Client: The target is a polyketide cyclase from Dehalococcoides, possibly just one domain of it: MIKYLFKTVWHFDAPPQKVWELIKDARSMPEWWPGVKRFEILSKEQEMLQGCRIQTAVKGLTGDLNFELEITKAVPFGEIVMQSRGDLTGQGVWTLTADNGNTISTYIWEVSTTGRLMNFLGFVFKPLFIWNHNRVMKAGYTALKKRL

The starting binder is a nanobody: QVQLQESGGGLVQAGGSLRLSCAASGSISSLNPMGWYRQAPGKEREFVAGIISARSTYYADSVKGRFTISRDNAKNTVYLQMNSLKPEDTAVYYCAVDRPGEDTIMVGGESDFAYWGQGTQVTVSS

Predicted complex (target, then binder):
């Protein structure tokens, strides 16, 4: 089983508070993030708070990758830590830091792939999975910059 | 630009310990992945350990339980504590760091790191 770690760094011309407001409104994520097919909060709060569980689907190579996220830590304007279970199993940390009135957003995603694609396509799956991840993240960056 | 300088290598008998240090100069963040690699004579360079934070560390199977990676963000320094050393641990050990403020992908602890130190020799005698 291969473990992947993706670090994605985004730079925004907006303060962390403004970026945080867009991120914490998880209901809108499929609307602005093209690779995110489903982001359904299973709690009534509809915010990314500690204990929140989220049914997630993202565009994969041969169909949607389905997994559930659980927010294990949320520090307003600063950090969201999450666990993932399902087609993508692992953990993620989304961190916002102030940079001279602007924001540096660092998203660290550590996941293992447990689906049949990993077992069947082994060597070929690795570069395609990386490519798909990069495509989804770039689309998210572009879309989020427009909303700021 | 980032410059890396390893230290702490040397000659040690099997079963002994060494602590490697890698001091980084230049602008790096506490979230920048850093790692240790090694290359024995006649072999390809291989991953040893990687770190992002105190809770995000990675080890090659051959060193798990014996080696510990850590970092001191105030000193811009990463450490590799090597215990229970074996002759097969003999190699030149290289520190590496990711490009500051840029994306990184690690697969099984390996990455396309941008900055490398000059290396420090570790020799484990039987």
């Amino acid at each position: 089983m291969i473990k992947y770690l993706f670090k994605t760094v985004w730079h925004f011309d907006a303060p962390p508070q403004k970026v945080w407001e867009l991120i914490k409104d998880a209901r809108s994520m499929p609307e602005w993030w093209p690779g995110v097919k489903r982001f359904e909060i299973l709690s009534k709060e509809q915010e990314m708070l500690q204990g929140c569980r989220i049914q997630t689907a993202v565009k994969g190579l041969t169909g949607d990758l389905n997994f559930e996220l659980e927010i294990t830590k949320a520090v307003p304007f600063g950090e969201i830590v999450m666990q993932s279970r399902g087609d993508l199993t692992g953990q993620g940390v989304w961190t916002l830091t102030a940079d001279n009135g602007n924001t540096i957003s660092t998203y660290i995603w550590e996941v293992s792939t447990t689906g049949r694609l990993m077992n069947f396509l082994g060597f070929v799956f690795k570069p395609l999975f990386i490519w798909n991840h990069n495509r989804v993240m770039k689309a998210g960056y572009t879309a989020l910059k427009k909303r700021l | 630009q980032v410059q890396l300088q390893e230290s702490g290598g040397g000659l040690v008998q099997a079963g002994g310990s060494l602590r490697l240090s890698c001091a980084a100069s230049g602008s790096i963040s506490s979230l920048n992945p850093m790692g240790w690699y090694r290359q024995a004579p006649g072999k390809e360079r291989e991953f040893v350990a990687g770190i992002i934070s105190a809770r995000s560390t990675y080890y090659a199977d051959s060193v798990k339980g014996r080696f510990t990676i850590s970092r001191d963000n105030a000193k811009n320094t990463v450490y590799l504590q090597m215990n229970s050393l074996k002759p097969e641990d003999t190699a030149v050990y290289y520190c590496a760091v990711d490009r500051p403020g840029e994306d990184t992908i690690m697969v099984g602890g390996e990455s396309d790191f941008a900055y490398w130190g000059q290396g420090t020799q570790v020799t484990v005698s039987s």

Where do they meet?

Consultant: Mainly along the target's first strand, Ile2 to His11, where the nanobody's CDR3 pairs backbone to backbone. Neighbouring strands and a helix bearing Ile130 complete the site. Numbering runs sequentially along each chain, with no antibody scheme. Every structure here, and every verdict on whether binding rises, falls or holds, is computed rather than measured. Each variant is compared with its parent, the best design up to that point.

Client: The binder's Ile52, in CDR2, rests against the target's Leu5. Is a variant with threonine in place of Ile52 worth pursuing?

Consultant: No, it is predicted to bind worse, and no reliable pose emerges. Threonine keeps the branched shape but brings a hydroxyl, which probably suits the greasy Leu5 poorly.

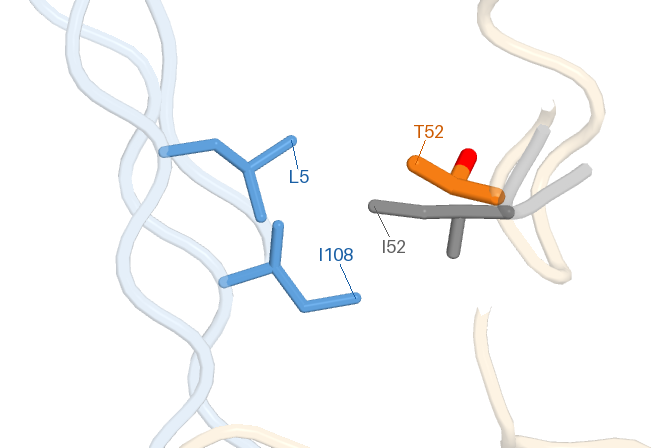
Threonine in place of Ile52, overlaid on the parent's pose near Leu5 and Ile108, with the old side chain gray, the new one orange and target residues blue. In every panel, a dashed line is a polar contact in that particular model; the text follows the consensus of the predictions, so the two can differ.

Client: In CDR3, Ile105 lies against the target's Phe6 and Ile130. Would proline in place of Ile105 mature affinity?

Consultant: No, predicted affinity erodes, and the placement is uncertain. Proline likely covers that hydrophobic patch less well and may distort the paired strand.

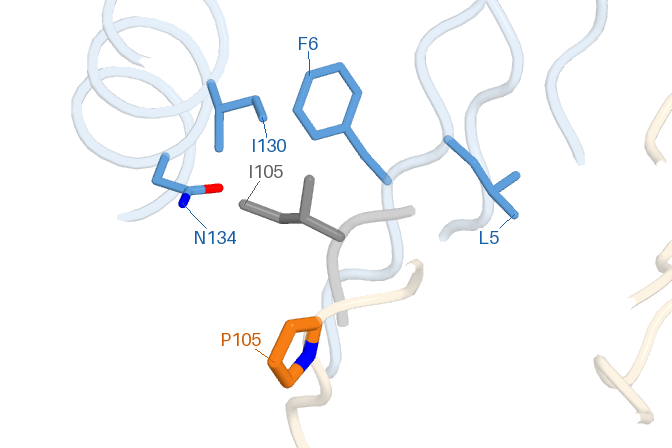
Proline in place of Ile105, with the target's Leu5, Phe6, Ile130 and Asn134.

Client: Leu31, in CDR1, leans on the target's Thr95. Does glycine in place of Leu31 favour complex formation?

Consultant: It is predicted to disfavour it, with no dependable pose. Losing the side chain presumably leaves that surface uncovered and loosens the loop.

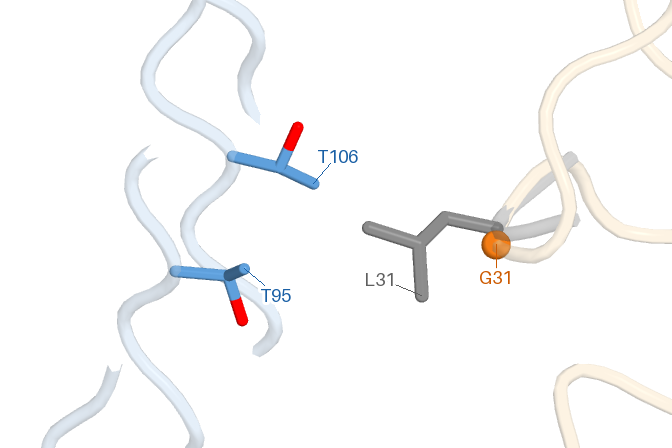
Glycine in place of Leu31, overlaid on the parent's pose by the target's Thr95 and Thr106.

Client: Asp103, in CDR3, touches the target's Thr8 and hydrogen-bonds to the backbone of Val9. Does tyrosine in place of Asp103 make a stronger binder?

Consultant: No, a weaker one in the prediction, and its position is unresolved. A bulky ring probably cannot reproduce a short carboxylate's bond to the backbone.

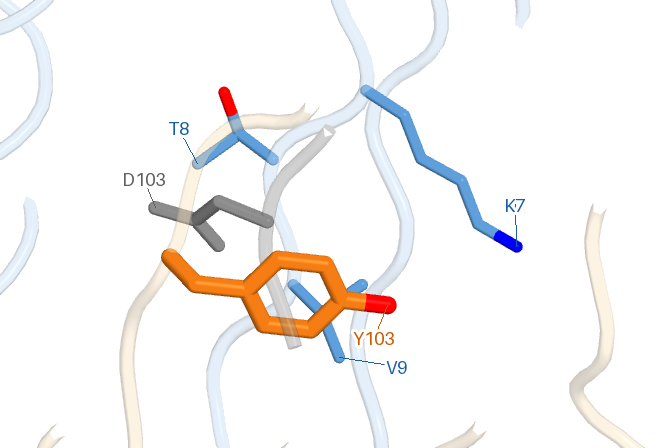
Tyrosine in place of Asp103, with the target's Lys7, Thr8 and Val9.

Client: In CDR3, Gly101 grazes the target's Val9 and His11, and Gly108 makes a backbone hydrogen bond with Lys3. With aspartate in place of Gly101 and asparagine in place of Gly108, where does the variant land?

Consultant: Above the parent in predicted binding, so it becomes the new parent. Asn108 keeps the backbone pairing, adds a side-chain hydrogen bond to Lys3's backbone and meets Ile2. Asp101 only brushes the target's Lys7, Val9, His11 and Ile104. Asparagine may secure the end of the strand, but the credit cannot be divided between the changes.

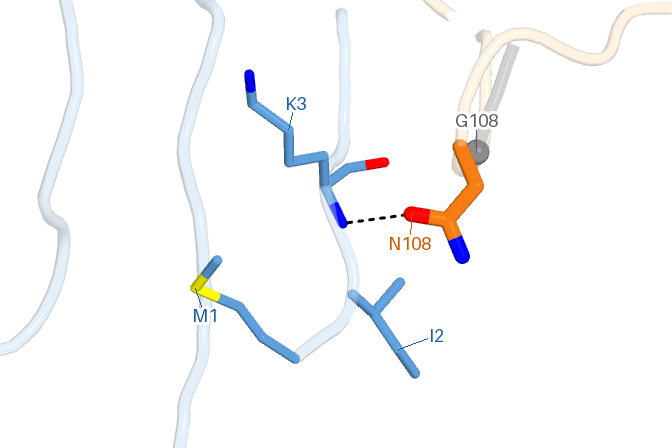
Asparagine in place of Gly108, with the target's Met1, Ile2 and Lys3.

Client: Met106, in CDR3, pairs with the backbone of the target's Leu5 and lies against that residue. Is aspartate in place of Met106 worth pursuing?

Consultant: No, predicted binding is far worse, without a credible pose. The likely cost is trading a hydrophobic contact for a charge pressed against leucine.

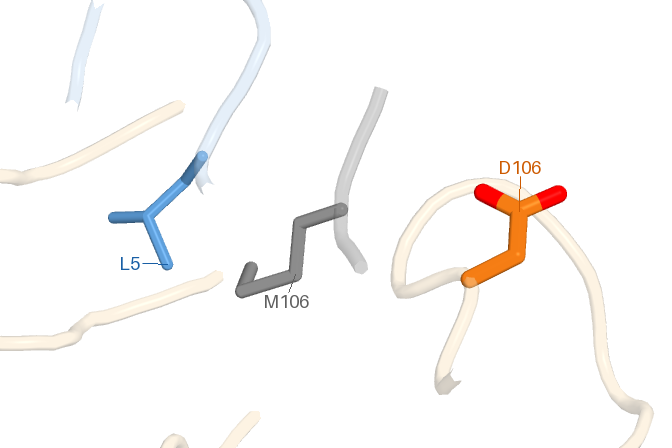
Aspartate in place of Met106, overlaid on the parent's pose beside the target's Leu5.

Client: Asn108 has that contact with the target's Ile2 and those bonds to Lys3. Would tryptophan in place of Asn108 count as affinity maturation?

Consultant: No, computed affinity drops. Trp108 settles against Leu5, giving up Ile2 and the bonds to Lys3. Elsewhere, the binder's Leu31 picks up the target's Val93 and Thr95, and the binder's Pro33 reaches Leu5. The added packing apparently cannot repay the lost strand pairing.

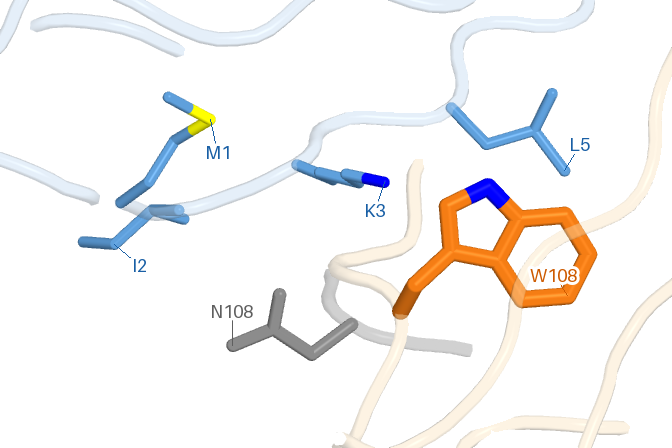
Tryptophan in place of Asn108, with the target's Met1, Ile2, Lys3 and Leu5.

Client: Back to Ile105, against the target's Phe6 and Ile130. Is the complex favoured or disfavoured by threonine in place of Ile105?

Consultant: Strongly disfavoured in the model, which cannot place the binder with confidence. Threonine suits strands, so the trouble is probably its smaller, polar side chain on a hydrophobic patch.

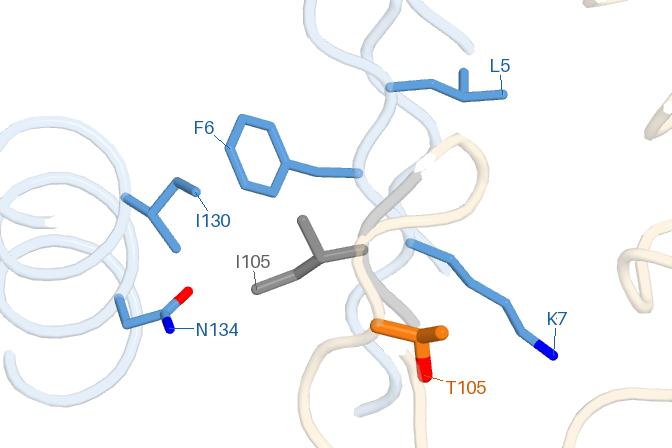
Threonine in place of Ile105, with target residues including Phe6, Ile130 and Asn134.

Client: In this parent Leu31 touches the target's Ile108, while Thr104, in CDR3, lies against Lys7 and pairs with its backbone. Do threonine in place of Leu31 and glutamate in place of Thr104 strengthen binding?

Consultant: No, it is predicted to be far weaker, with no trustworthy pose. Glutamate near lysine sounds attractive, but threonine may support the strand better, and shortening Leu31 may cost packing. Either change, or both, could be responsible.

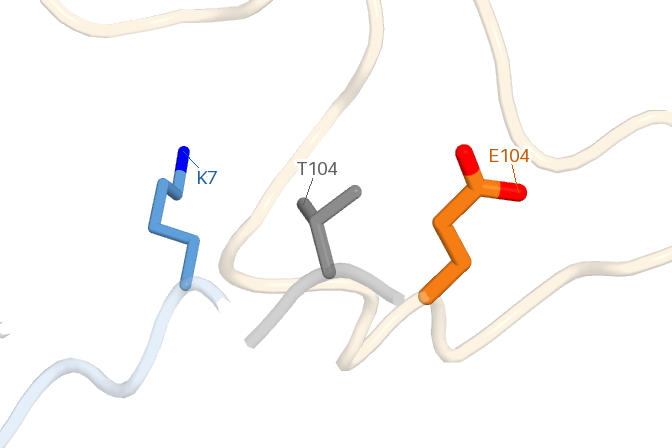
Glutamate in place of Thr104, overlaid on the parent's pose beside the target's Lys7.

Client: Starting again from Leu31 on the target's Ile108, where does histidine in place of Leu31 land?

Consultant: About on par in predicted binding, and the parent stays. His31 hydrogen-bonds to the target's Glu79 and rests on Val93, while the binder's Asp103 loses its contact with Thr8. Gains and losses seem to cancel, suggesting that a sizeable polar residue can serve here.

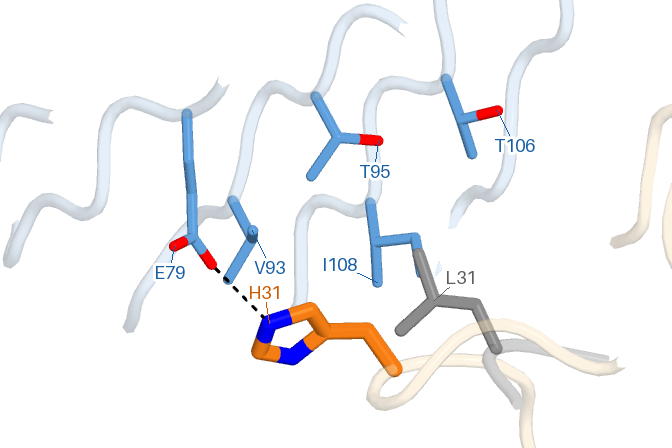
Histidine in place of Leu31, with target residues including Glu79, Val93 and Ile108.

Client: Asn32, in CDR1, hydrogen-bonds to the target's Lys7. Tyr58, in CDR2, lies against Lys3 and Leu5 and hydrogen-bonds to Glu110. Are serine in place of Asn32 and phenylalanine in place of Tyr58 worth pursuing together?

Consultant: No, the expected binding is worse and the pose is doubtful. Phenylalanine lacks the hydroxyl that reaches Glu110, and serine may fall short of Lys7. This variant cannot separate those effects.

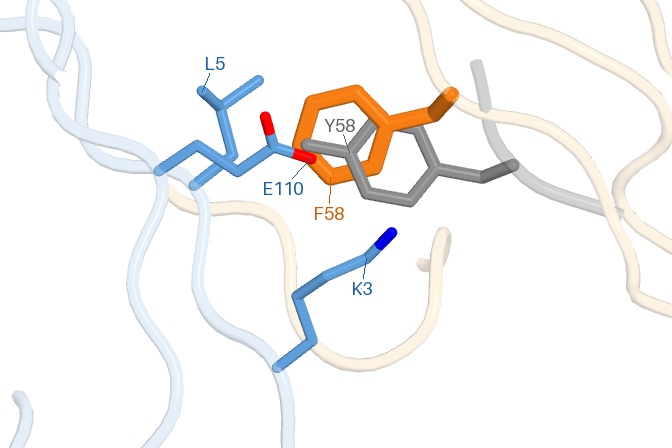
Phenylalanine in place of Tyr58, with the target's Lys3, Leu5 and Glu110.

Client: Take Leu31, on the target's Ile108, and Ile105, on Phe6 and Ile130. Would isoleucine in place of Leu31 plus lysine in place of Ile105 mature affinity?

Consultant: No, modelled affinity falls steeply, and no convincing pose appears. A charge on the hydrophobic patch is the natural suspect, given the other results at 105, though Ile31 may contribute.

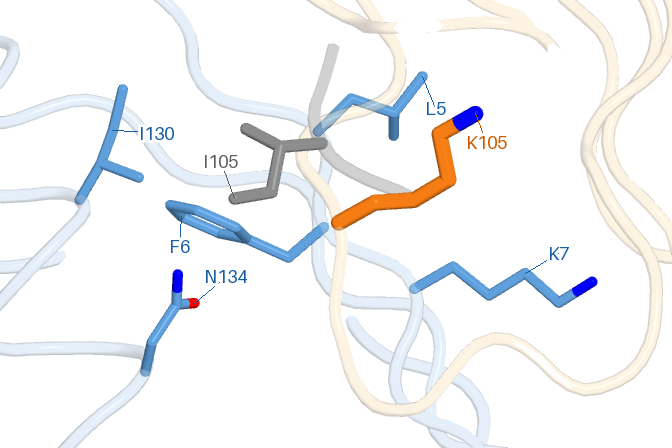
Lysine in place of Ile105, with target residues including Phe6, Ile130 and Asn134.

Client: Met106 pairs with and covers the target's Leu5, and Asn108 engages Ile2 and Lys3. What do leucine in place of Met106 and methionine in place of Asn108 do for complex formation?

Consultant: They are predicted to disfavour it, leaving the arrangement unclear. Met108 cannot make asparagine's side-chain bond, and branched leucine may fit less easily than flexible methionine. Neither change can be singled out.

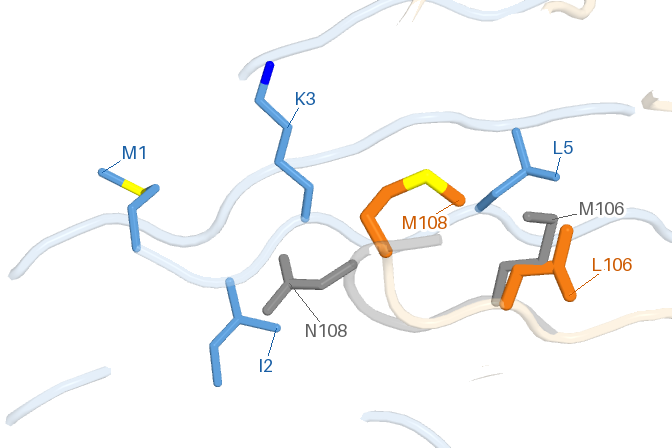
Leucine in place of Met106 and methionine in place of Asn108, with the target's Met1, Ile2, Lys3 and Leu5.

Client: Arg55, in CDR2, only skims the target's Gln91. Is the variant with methionine in place of Arg55 a stronger binder?

Consultant: No, it is predicted to bind about as well, so the parent is kept. Met55 is equally marginal to Gln91, which suggests the charge does little at the interface.

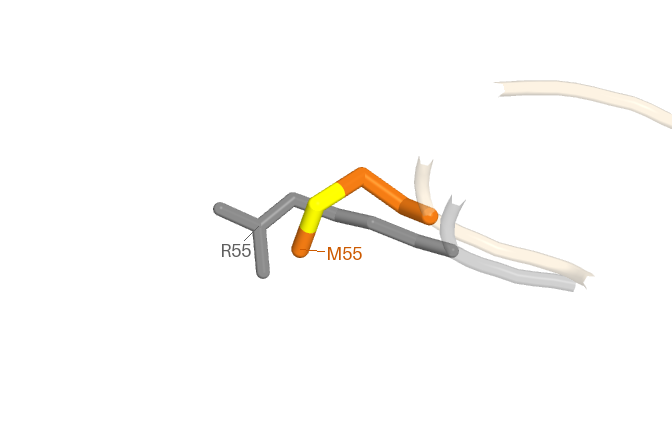
Methionine in place of Arg55, with no target residue near enough to draw.

Client: Returning to Ile52, against the target's Leu5, where does valine in place of Ile52 land?

Consultant: Above the parent in predicted binding, and it is carried forward. Val52 still touches Leu5, so the contacts don't explain the gain. A smaller group may fit more comfortably, provided it stays nonpolar, since the similarly shaped threonine fares worse.

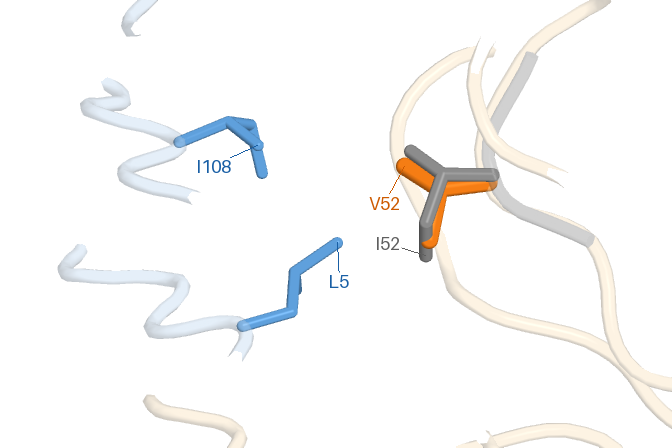
Valine in place of Ile52, with the target's Leu5 and Ile108.

Client: In the new parent, Tyr58 hydrogen-bonds to the target's Glu110. Is glycine in place of Tyr58 worth pursuing?

Consultant: No, computed binding is far worse, with no settled pose. Both ring and hydroxyl go, probably costing the bond and leaving a gap.

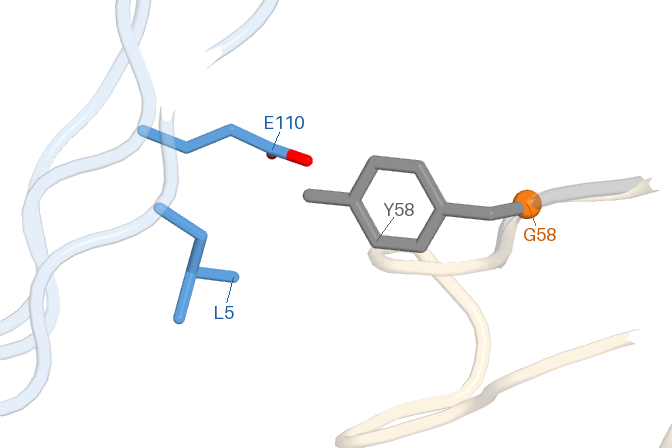
Glycine in place of Tyr58, overlaid on the parent's pose by the target's Leu5 and Glu110.

Client: Pro33, in CDR1, makes only glancing contact with the target's Lys7. Would isoleucine in place of Pro33 be an affinity-maturing change?

Consultant: Yes, predicted affinity rises greatly, and the change is kept. Ile33 sits against Lys7, plausibly along its hydrocarbon stem. The binder's Asn32 loses its bond to Lys7, but Leu31 gains one through its backbone and touches Thr95, and Asp101's backbone bonds to the target's His11. Removing proline's constraint may let the loops settle better.

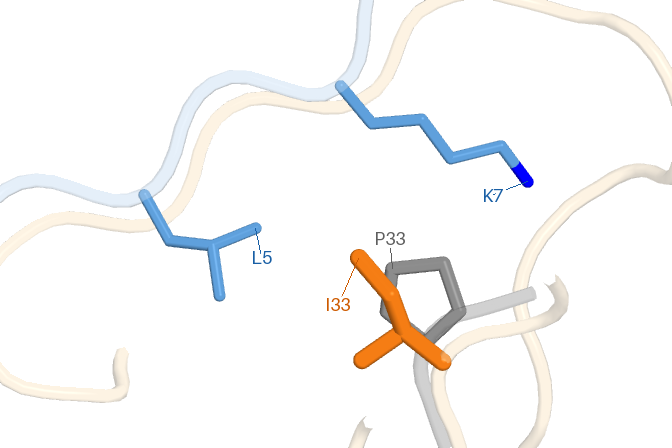
Isoleucine in place of Pro33, with the target's Leu5 and Lys7.

Client: Which design is best overall?

Consultant: The one carrying Ile33, Val52, Asp101 and Asn108. Its predicted binding is far better than the start's, though the modelled interface is only moderately confident. Its sequence is: QVQLQESGGGLVQAGGSLRLSCAASGSISSLNIMGWYRQAPGKEREFVAGIVSARSTYYADSVKGRFTISRDNAKNTVYLQMNSLKPEDTAVYYCAVDRPDEDTIMVNGESDFAYWGQGTQVTVSS

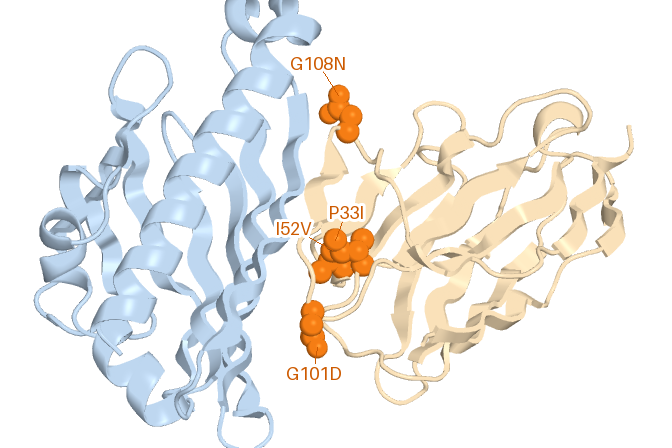
The whole final complex, with the target pale blue, the binder pale orange and side chains that differ from the start as orange spheres.

Client: So what does this target want from a binder?

Consultant: The predictions favour a CDR3 strand whose Thr104, Met106 and Asn108 pair with the backbone of the target's Lys7, Leu5 and Lys3, with Asp103 bonding to Val9's backbone. They favour hydrophobic side chains alongside: Ile105 on Phe6 and Ile130, Met106 and a compact Val52 on Leu5, and Val107 on Tyr4. The target's Lys7 takes packing from Ile33 and a salt bridge from Asp98, while Glu110 takes hydrogen bonds from Tyr58 and Ser56, though the binder's positions 56, 98 and 107 are untested.

Position 31 accepts leucine or histidine, and 55 arginine or methionine. The predictions argue against polar or charged groups at 52, 105 and 106, proline at 105, bulky aromatics at 103 and 108, and glycine at 31 or 58.